# Working Through a Binder Interface on a MarR Family Regulator

The target is a bacterial MarR family transcriptional regulator.

Target sequence: MKNNDYEVRILSSLRRVIRSVDIYSKKLNTELGLTTPQLLCLHALAKSENMILTDLAREVNLGVSTVNGIIDRLEAKHLLTRNRSAEDRRKVSLEISFTGKEIIAKAPSLLQDKLSASLSELSDSEQLAITESLELVVKLMEAEKIDASPNLFPGDHAASDG

Starting binder, a minibinder and the first parent: SEPEELQRLFSDLIAAVESEGGESPEGLAEFKRRFSPLVDRLEALSEEDADRVVDEAEVGADLIRNPEVKSFVQERFQRAAREARRREQ

A model of the two together, with the target as the first chain:
Amino acid sequence: MKNNDYEVRILSSLRRVIRSVDIYSKKLNTELGLTTPQLLCLHALAKSENMILTDLAREVNLGVSTVNGIIDRLEAKHLLTRNRSAEDRRKVSLEISFTGKEIIAKAPSLLQDKLSASLSELSDSEQLAITESLELVVKLMEAEKIDASPNLFPGDHAASDG
Amino acid sequence: SEPEELQRLFSDLIAAVESEGGESPEGLAEFKRRFSPLVDRLEALSEEDADRVVDEAEVGADLIRNPEVKSFVQERFQRAAREARRREQ
Repeated sequence: MKNNDYEVRILSSLRRVIRSVDIYSKKLNTELGLTTPQLLCLHALAKSENMILTDLAREVNLGVSTVNGIIDRLEAKHLLTRNRSAEDRRKVSLEISFTGKEIIAKAPSLLQDKLSASLSELSDSEQLAITESLELVVKLMEAEKIDASPNLFPGDHAASDG
Repeated sequence: SEPEELQRLFSDLIAAVESEGGESPEGLAEFKRRFSPLVDRLEALSEEDADRVVDEAEVGADLIRNPEVKSFVQERFQRAAREARRREQ
């Protein structure tokens, strides 16, 4: 039986995925001075003009308070503007600026967009097999109770490098 | 680096309160006591470094289940980012 061979391959693959998120985040910060959450919000605004905060939060799978903080920081960088509705002053729409669009054009593709594009080239049965395998790994590692968004953010890698 | 160290420390502290400490008054008090000095260090960063730390830490905080802990953390991150920005403007 080659049980140890599969274990090594699974663990190495997971480590590579985790490390790729860290590498992407450092590249984005070094080259553009942006965080991954900031870039995610800008991408969403570039695809759907006139979003309100709650729509954006839903699109990026983050809480409204979290997204509001990110939006404040992007506004301070002049990468987006807030536009208050004349009809309902409580409705504030978000619009990416020209500078924000230029930043997106220079930025490396989001890891999740690259994954999504690659997955769409696979058959439904291939995508299902990947899904079921990863969900099984999560169950085997007793990680089902860990809350996680589908976004690939750097962060809580407590054992990494330290 | 100080920004990377703070990211790790915030991440560890939030993970600890979510796994064991967040359900008891003693654990919550300990969490808040350990959290405050890190916020002071965060406020002392440049605007750029503070933004980086806050954005990434807020994503982790978004997953906090206890709403009182979540609110406590989010308010302090947002305040720290504003203070760092104000000092550099």

Every structure and every verdict on binding below is computed by a model; none is measured.

## Helix 1 and the acidic face of helix 3

Trial 1. Does the double substitution S11D/D55I disrupt the binder's association with the target?

Prediction: Yes, association is strongly disrupted, and the parent stays as it was. In the parent, Ser11 on binder helix 1 hydrogen-bonds to target Asp156. Asp55, on binder helix 3, hydrogen-bonds to target Thr35 and Gln38 and forms a salt bridge with target Arg73. With both substitutions, the model no longer places either residue reliably against the target. A likely reason is that isoleucine has neither the charge nor the polar groups to replace Asp55's contacts, though the pair doesn't show how much S11D contributes.

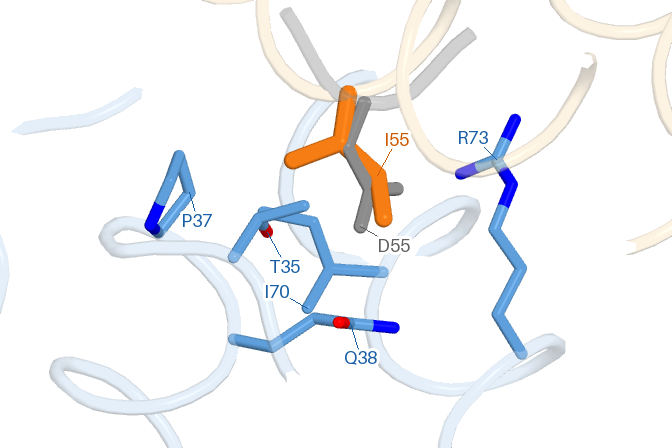
Close-up of D55I, with the old side chain in gray, the new one in orange and target residues including Thr35, Gln38 and Arg73 in blue. The close-ups each come from a single predicted structure, whose polar contacts are dashed; the text counts only contacts that most of the models share.

Trial 2. With respect to the target, would you kindly let me know whether the D12N/D51E variant is predicted to be an improvement on the running best?

Prediction: No, roughly equal, so the parent is kept. Binder residue 12, on helix 1, has no steady target contact before or after. On helix 3, Asp51 packs against target Arg73; Glu51 still does, and adds a hydrogen bond to target Gln38 and a salt bridge with target Lys77. Elsewhere, binder Glu4 gains a salt bridge with target Lys26, while binder Arg52 loses its packing on target Thr35. Perhaps little changes because residue 51 stays acidic.

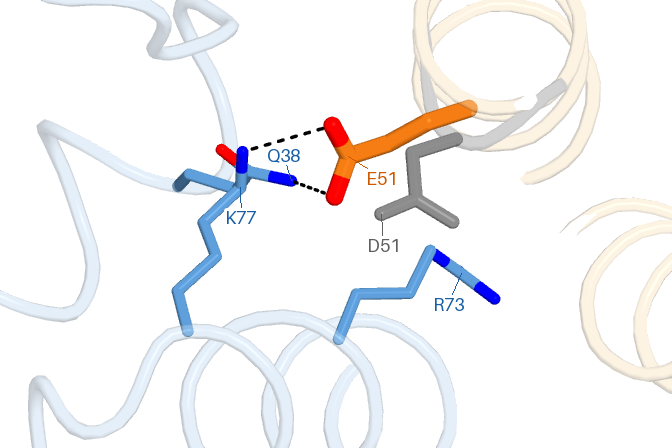
Close-up of D51E, with target residues Gln38, Arg73 and Lys77.

## Where helices 3 and 4 meet the target

Trial 3. Does E58A/Q78N improve binding to the target?

Prediction: Yes, and this variant becomes the parent, carrying Ala58 and Asn78 forward. On binder helix 3, Glu58 forms a salt bridge with target Arg73, whereas Ala58 only grazes target Thr66. On binder helix 4, Gln78 hydrogen-bonds to target Ser65, through both its backbone and the rest of the residue; Asn78 makes just light contact with target Ser65, Gly69 and Arg73. The contacts don't explain the gain, since they look weaker than before, and the pair leaves the credit unassigned.

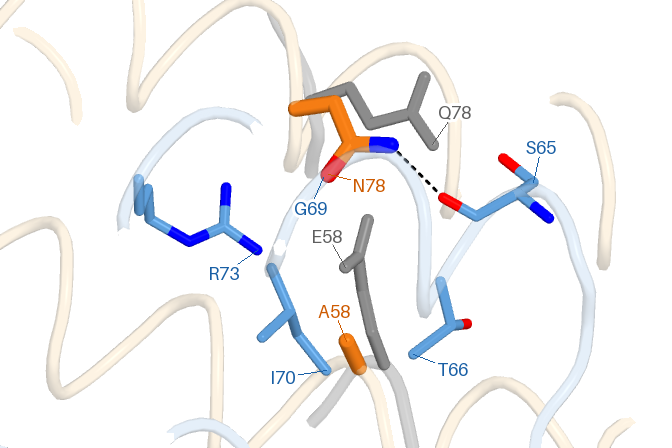
Close-up of E58A and Q78N, with target residues including Ser65, Thr66 and Arg73.

Trial 4. Does D62N disrupt the binder's association with the target?

Prediction: Yes, association is strongly disrupted; the substitution is dropped. Asp62, on binder helix 3, packs against target Leu62 and hydrogen-bonds to target Thr66 and to the backbone of target Gly63. Asn62 keeps the Leu62 and Gly63 contacts and reaches the backbone of target Asn61, but loses Thr66. Binder Asp55 also stops packing on target Arg73. As asparagine is close to aspartate in size but uncharged, the negative charge itself probably matters here.

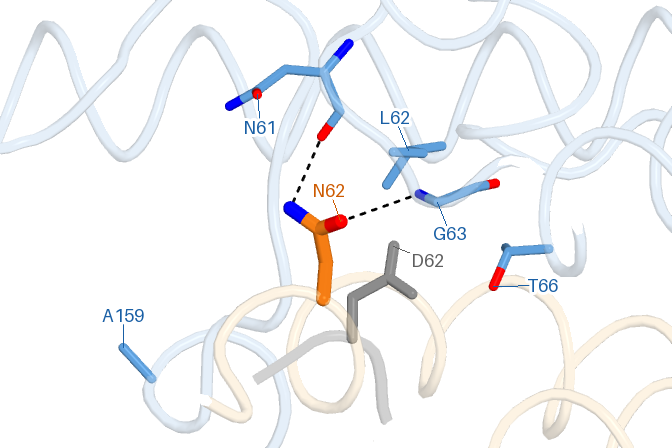
Close-up of D62N, with target residues including Asn61, Leu62, Gly63 and Thr66.

Trial 5. With respect to the target, is the A58G/V59T variant predicted to be an improvement on the running best?

Prediction: No, a step backward, and the parent stands. Both residues sit on binder helix 3. Residue 58 touches target Thr66 only lightly, as alanine or as glycine. Val59 packs against target Pro37, Leu62 and Phe153, and Thr59 lies against the same three. The contact list therefore hardly moves; one possible reason is that threonine's polar group suits this greasy patch less well than valine. The trial cannot separate that from the effect of A58G.

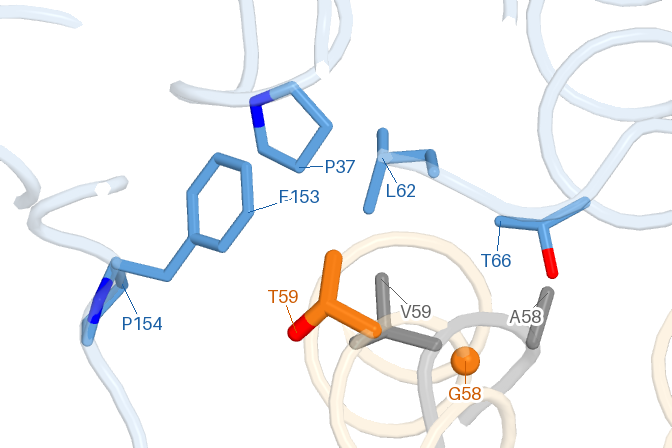
Close-up of A58G and V59T, with target residues including Pro37, Leu62, Thr66 and Phe153.

Trial 6. Does R52K/N78D improve binding to the target?

Prediction: No, it's roughly neutral, and neither substitution is carried forward. On binder helix 3, Arg52 packs on target Thr35; Lys52 only brushes target Asn29 and Thr35. On binder helix 4, Asn78's light contacts give way to a salt bridge between Asp78 and target Arg73, and binder Gln74 gains a hydrogen bond to target Ser65. The weaker contact at 52 may offset the new charge pairing at 78.

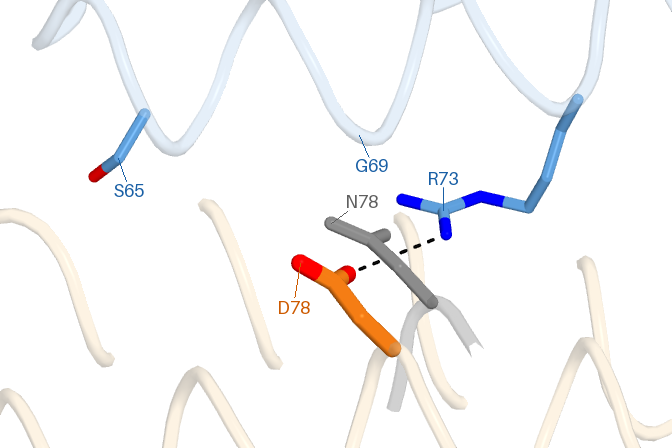
Close-up of N78D, with target residues Ser65, Gly69 and Arg73.

Trial 7. Does A58L/N78A disrupt the binder's association with the target?

Prediction: Yes, association is disrupted, so the parent remains. Leu58, on binder helix 3, hydrogen-bonds to target Thr66 through its own backbone, where Ala58 made only slight contact. Ala78, on binder helix 4, loses Asn78's touches on target Ser65, Gly69 and Arg73. Binder Asp51 gains a hydrogen bond to target Gln38 and salt bridges with target Arg73 and Lys77. Those gains don't account for the decline; the loss of a polar side chain at 78 may contribute, but leucine's bulk at 58 could too.

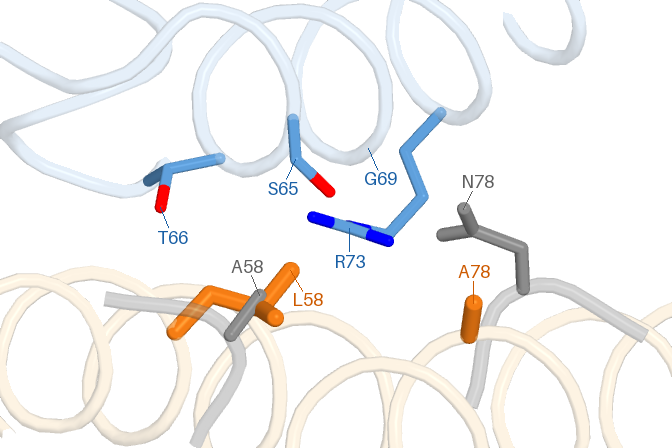
Close-up of A58L and N78A, with target residues Ser65, Thr66, Gly69 and Arg73.

Trial 8. With respect to the target, would the G21A/N78G variant be predicted to improve on the running best?

Prediction: No, a step backward; the parent is unchanged. Residue 21, on binder helix 1, has no steady target contact as glycine or alanine. On binder helix 4, Gly78 gives up the light contacts Asn78 makes with target Ser65, Gly69 and Arg73. Glycine has no side chain to offer these neighbors, which may explain the result, although G21A could also play a part.

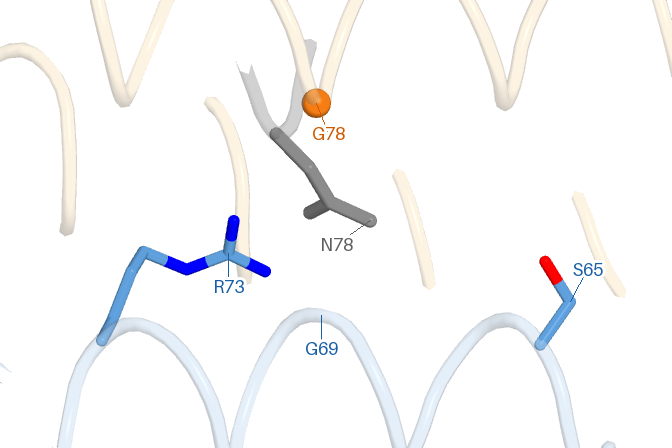
Close-up of N78G, with target residues Ser65, Gly69 and Arg73.

Trial 9. Does P67G/N78A improve binding to the target?

Prediction: No, it makes binding worse, and the parent holds. Both residues are on binder helix 4. Residue 67 has no steady target contact either way, while Ala78 loses Asn78's touches on target Ser65, Gly69 and Arg73. Binder Gln74 also loses its hydrogen bond to target Thr66. Alanine's lack of a polar group at 78 is again a plausible cause, but P67G prevents a clean reading.

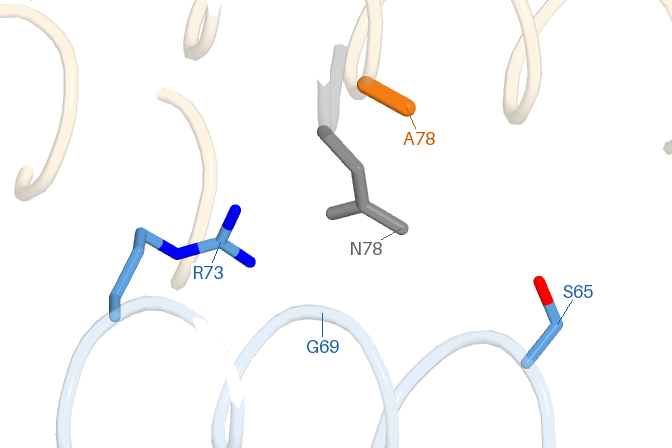
Close-up of N78A, with target residues Ser65, Gly69 and Arg73.

## Helix 4 against Ser65 and Thr66

Trial 10. Does Q74V disrupt the binder's association with the target?

Prediction: No, association is promoted, and Val74 joins the parent. Gln74, on binder helix 4, hydrogen-bonds to target Thr66; Val74 gives that up and packs on target Ser65. With only one substitution, the predicted gain belongs to it. Perhaps a compact, nonpolar side chain fits this spot better than a longer, polar one.

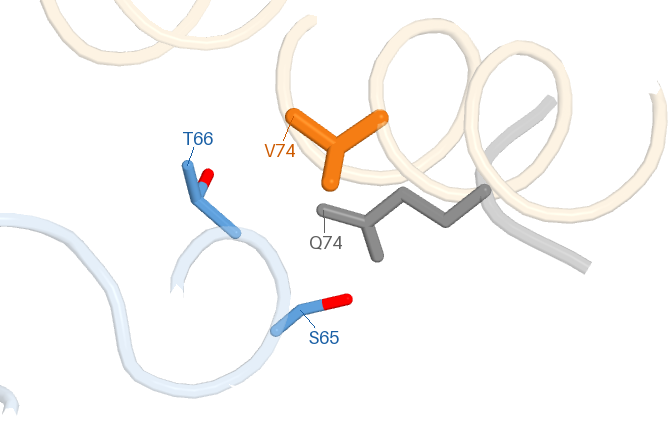
Close-up of Q74V, with target residues Ser65 and Thr66.

Trial 11. With respect to the target, would you kindly let me know whether the D62E/F77L variant is predicted to be an improvement on the running best?

Prediction: Yes, an improvement, and both substitutions enter the parent. Glu62, on binder helix 3, keeps Asp62's packing on target Leu62 and its hydrogen bonds to target Thr66 and the backbone of Gly63. Residue 77, on binder helix 4, has no steady target contact as phenylalanine or leucine. Binder Val74 now packs on target Thr66 too. Glutamate retains the negative charge, which may be why the change is tolerated at 62, but the source of the gain is unresolved between the two.

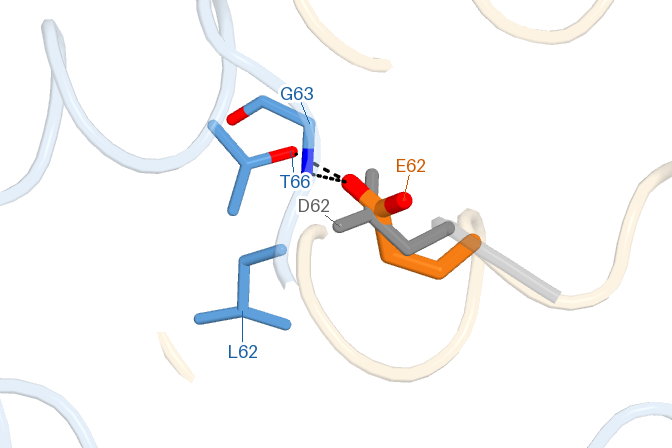
Close-up of D62E, with target residues Leu62, Gly63 and Thr66.

## Around the edges

Trial 12. Does E48D improve binding to the target?

Prediction: No, it's roughly neutral, and the parent keeps Glu48. This residue, on binder helix 3, has no steady target contact, whereas Asp48 forms a salt bridge with target Lys77. Binder Asp51 gains one with Lys77 as well. The added charge pairs bring no predicted benefit, perhaps because the binder's charge there is the same as before.

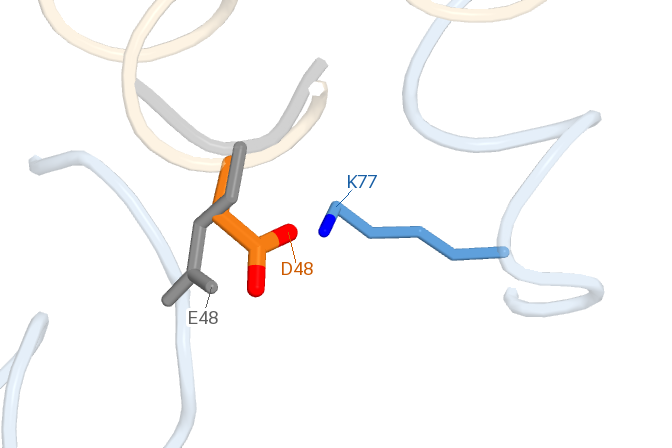
Close-up of E48D, with target residue Lys77.

Trial 13. Does E56N disrupt the binder's association with the target?

Prediction: No, association is unaffected, and the parent is retained. Glu56, on binder helix 3, packs against target Pro154; Asn56 only skims target Pro37 and Pro154. Since proline carries no charge, losing glutamate's charge may cost little here.

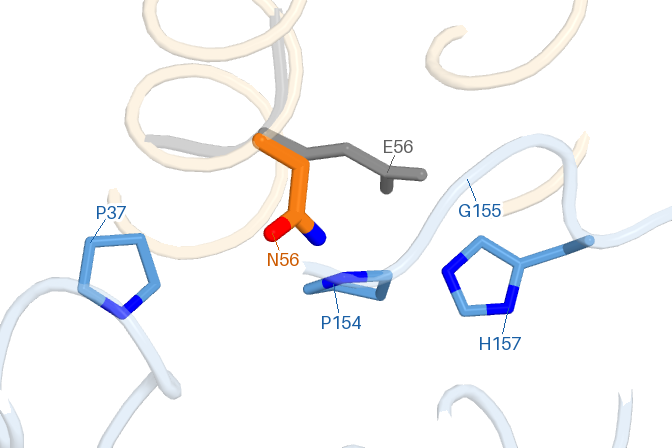
Close-up of E56N, with target residues including Pro37 and Pro154.

Trial 14. With respect to the target, is the D12E/R82K variant predicted to be better than the running best?

Prediction: No, roughly equal, so the parent stays. Residue 12, on binder helix 1, lacks a steady target contact in both forms. Residue 82, on binder helix 4, lightly touches target Asp72 as arginine or lysine. Binder Leu63 gains packing on target Asp147. Both substitutions preserve charge, which fits the small effect.

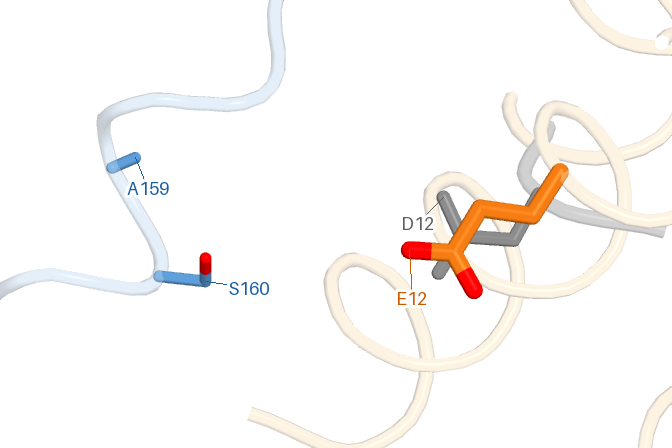
Close-up of D12E, with target residues Ala159 and Ser160.

Trial 15. Does E23R improve binding to the target?

Prediction: No, it's roughly neutral, and Glu23 stays. This binder loop residue has no steady target contact before or after, so even reversing its charge probably has little to act on.

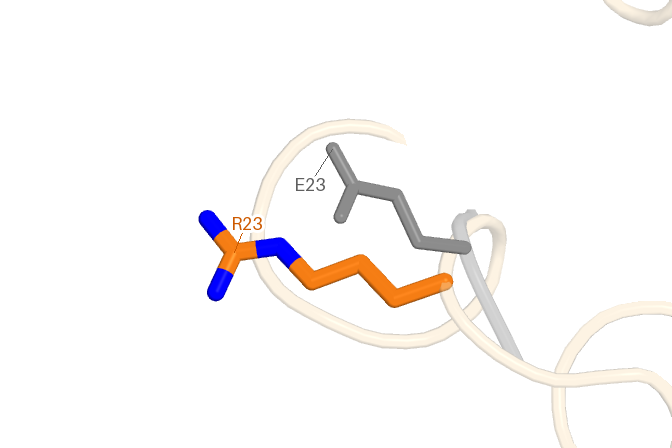
Close-up of E23R, with no target residue near enough to be drawn.

## The final design

The overall best is the variant from trial 11, carrying E58A/D62E/Q74V/F77L/Q78N relative to the start. It is predicted to be far better than the starting design.

Final binder: SEPEELQRLFSDLIAAVESEGGESPEGLAEFKRRFSPLVDRLEALSEEDADRVVDEAAVGAELIRNPEVKSFVVERLNRAAREARRREQ

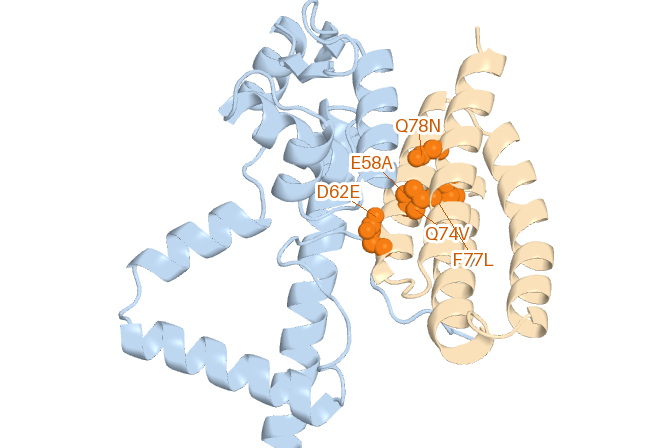
The whole final complex, with the target in pale blue, the binder in pale orange and the side chains that differ from the start as orange spheres.

## What this target wants from a binder

The predictions favor acidic side chains on binder helix 3 facing target Arg73, Thr35, Gln38 and Thr66. At 62, the charge looks essential: asparagine alone is far worse, while glutamate appears in an improved pair. Asp55 is best kept, though its only replacement, isoleucine, was tried alongside S11D.

Between these acids, residue 59 should probably stay nonpolar against target Pro37, Leu62 and Phe153. Residue 58 seems to prefer alanine: glutamate gave way to it in an improved pair, and glycine and leucine each appeared in worse ones.

On helix 4, valine at 74 is the clearest gain, since it was tested alone. Residue 78 favors a polar side chain near target Ser65 and Arg73. Asparagine serves, and aspartate came out level, but alanine and glycine fell in every pair that included them.

What to avoid, then, is removing the charge at 62, and probably stripping the polar group from 78 or putting a greasy residue at 55. Extra salt bridges to target Lys77 are no guide to success, as they appear in variants that are level or worse. Conservative changes at the edges, such as E48D, also do little in these predictions.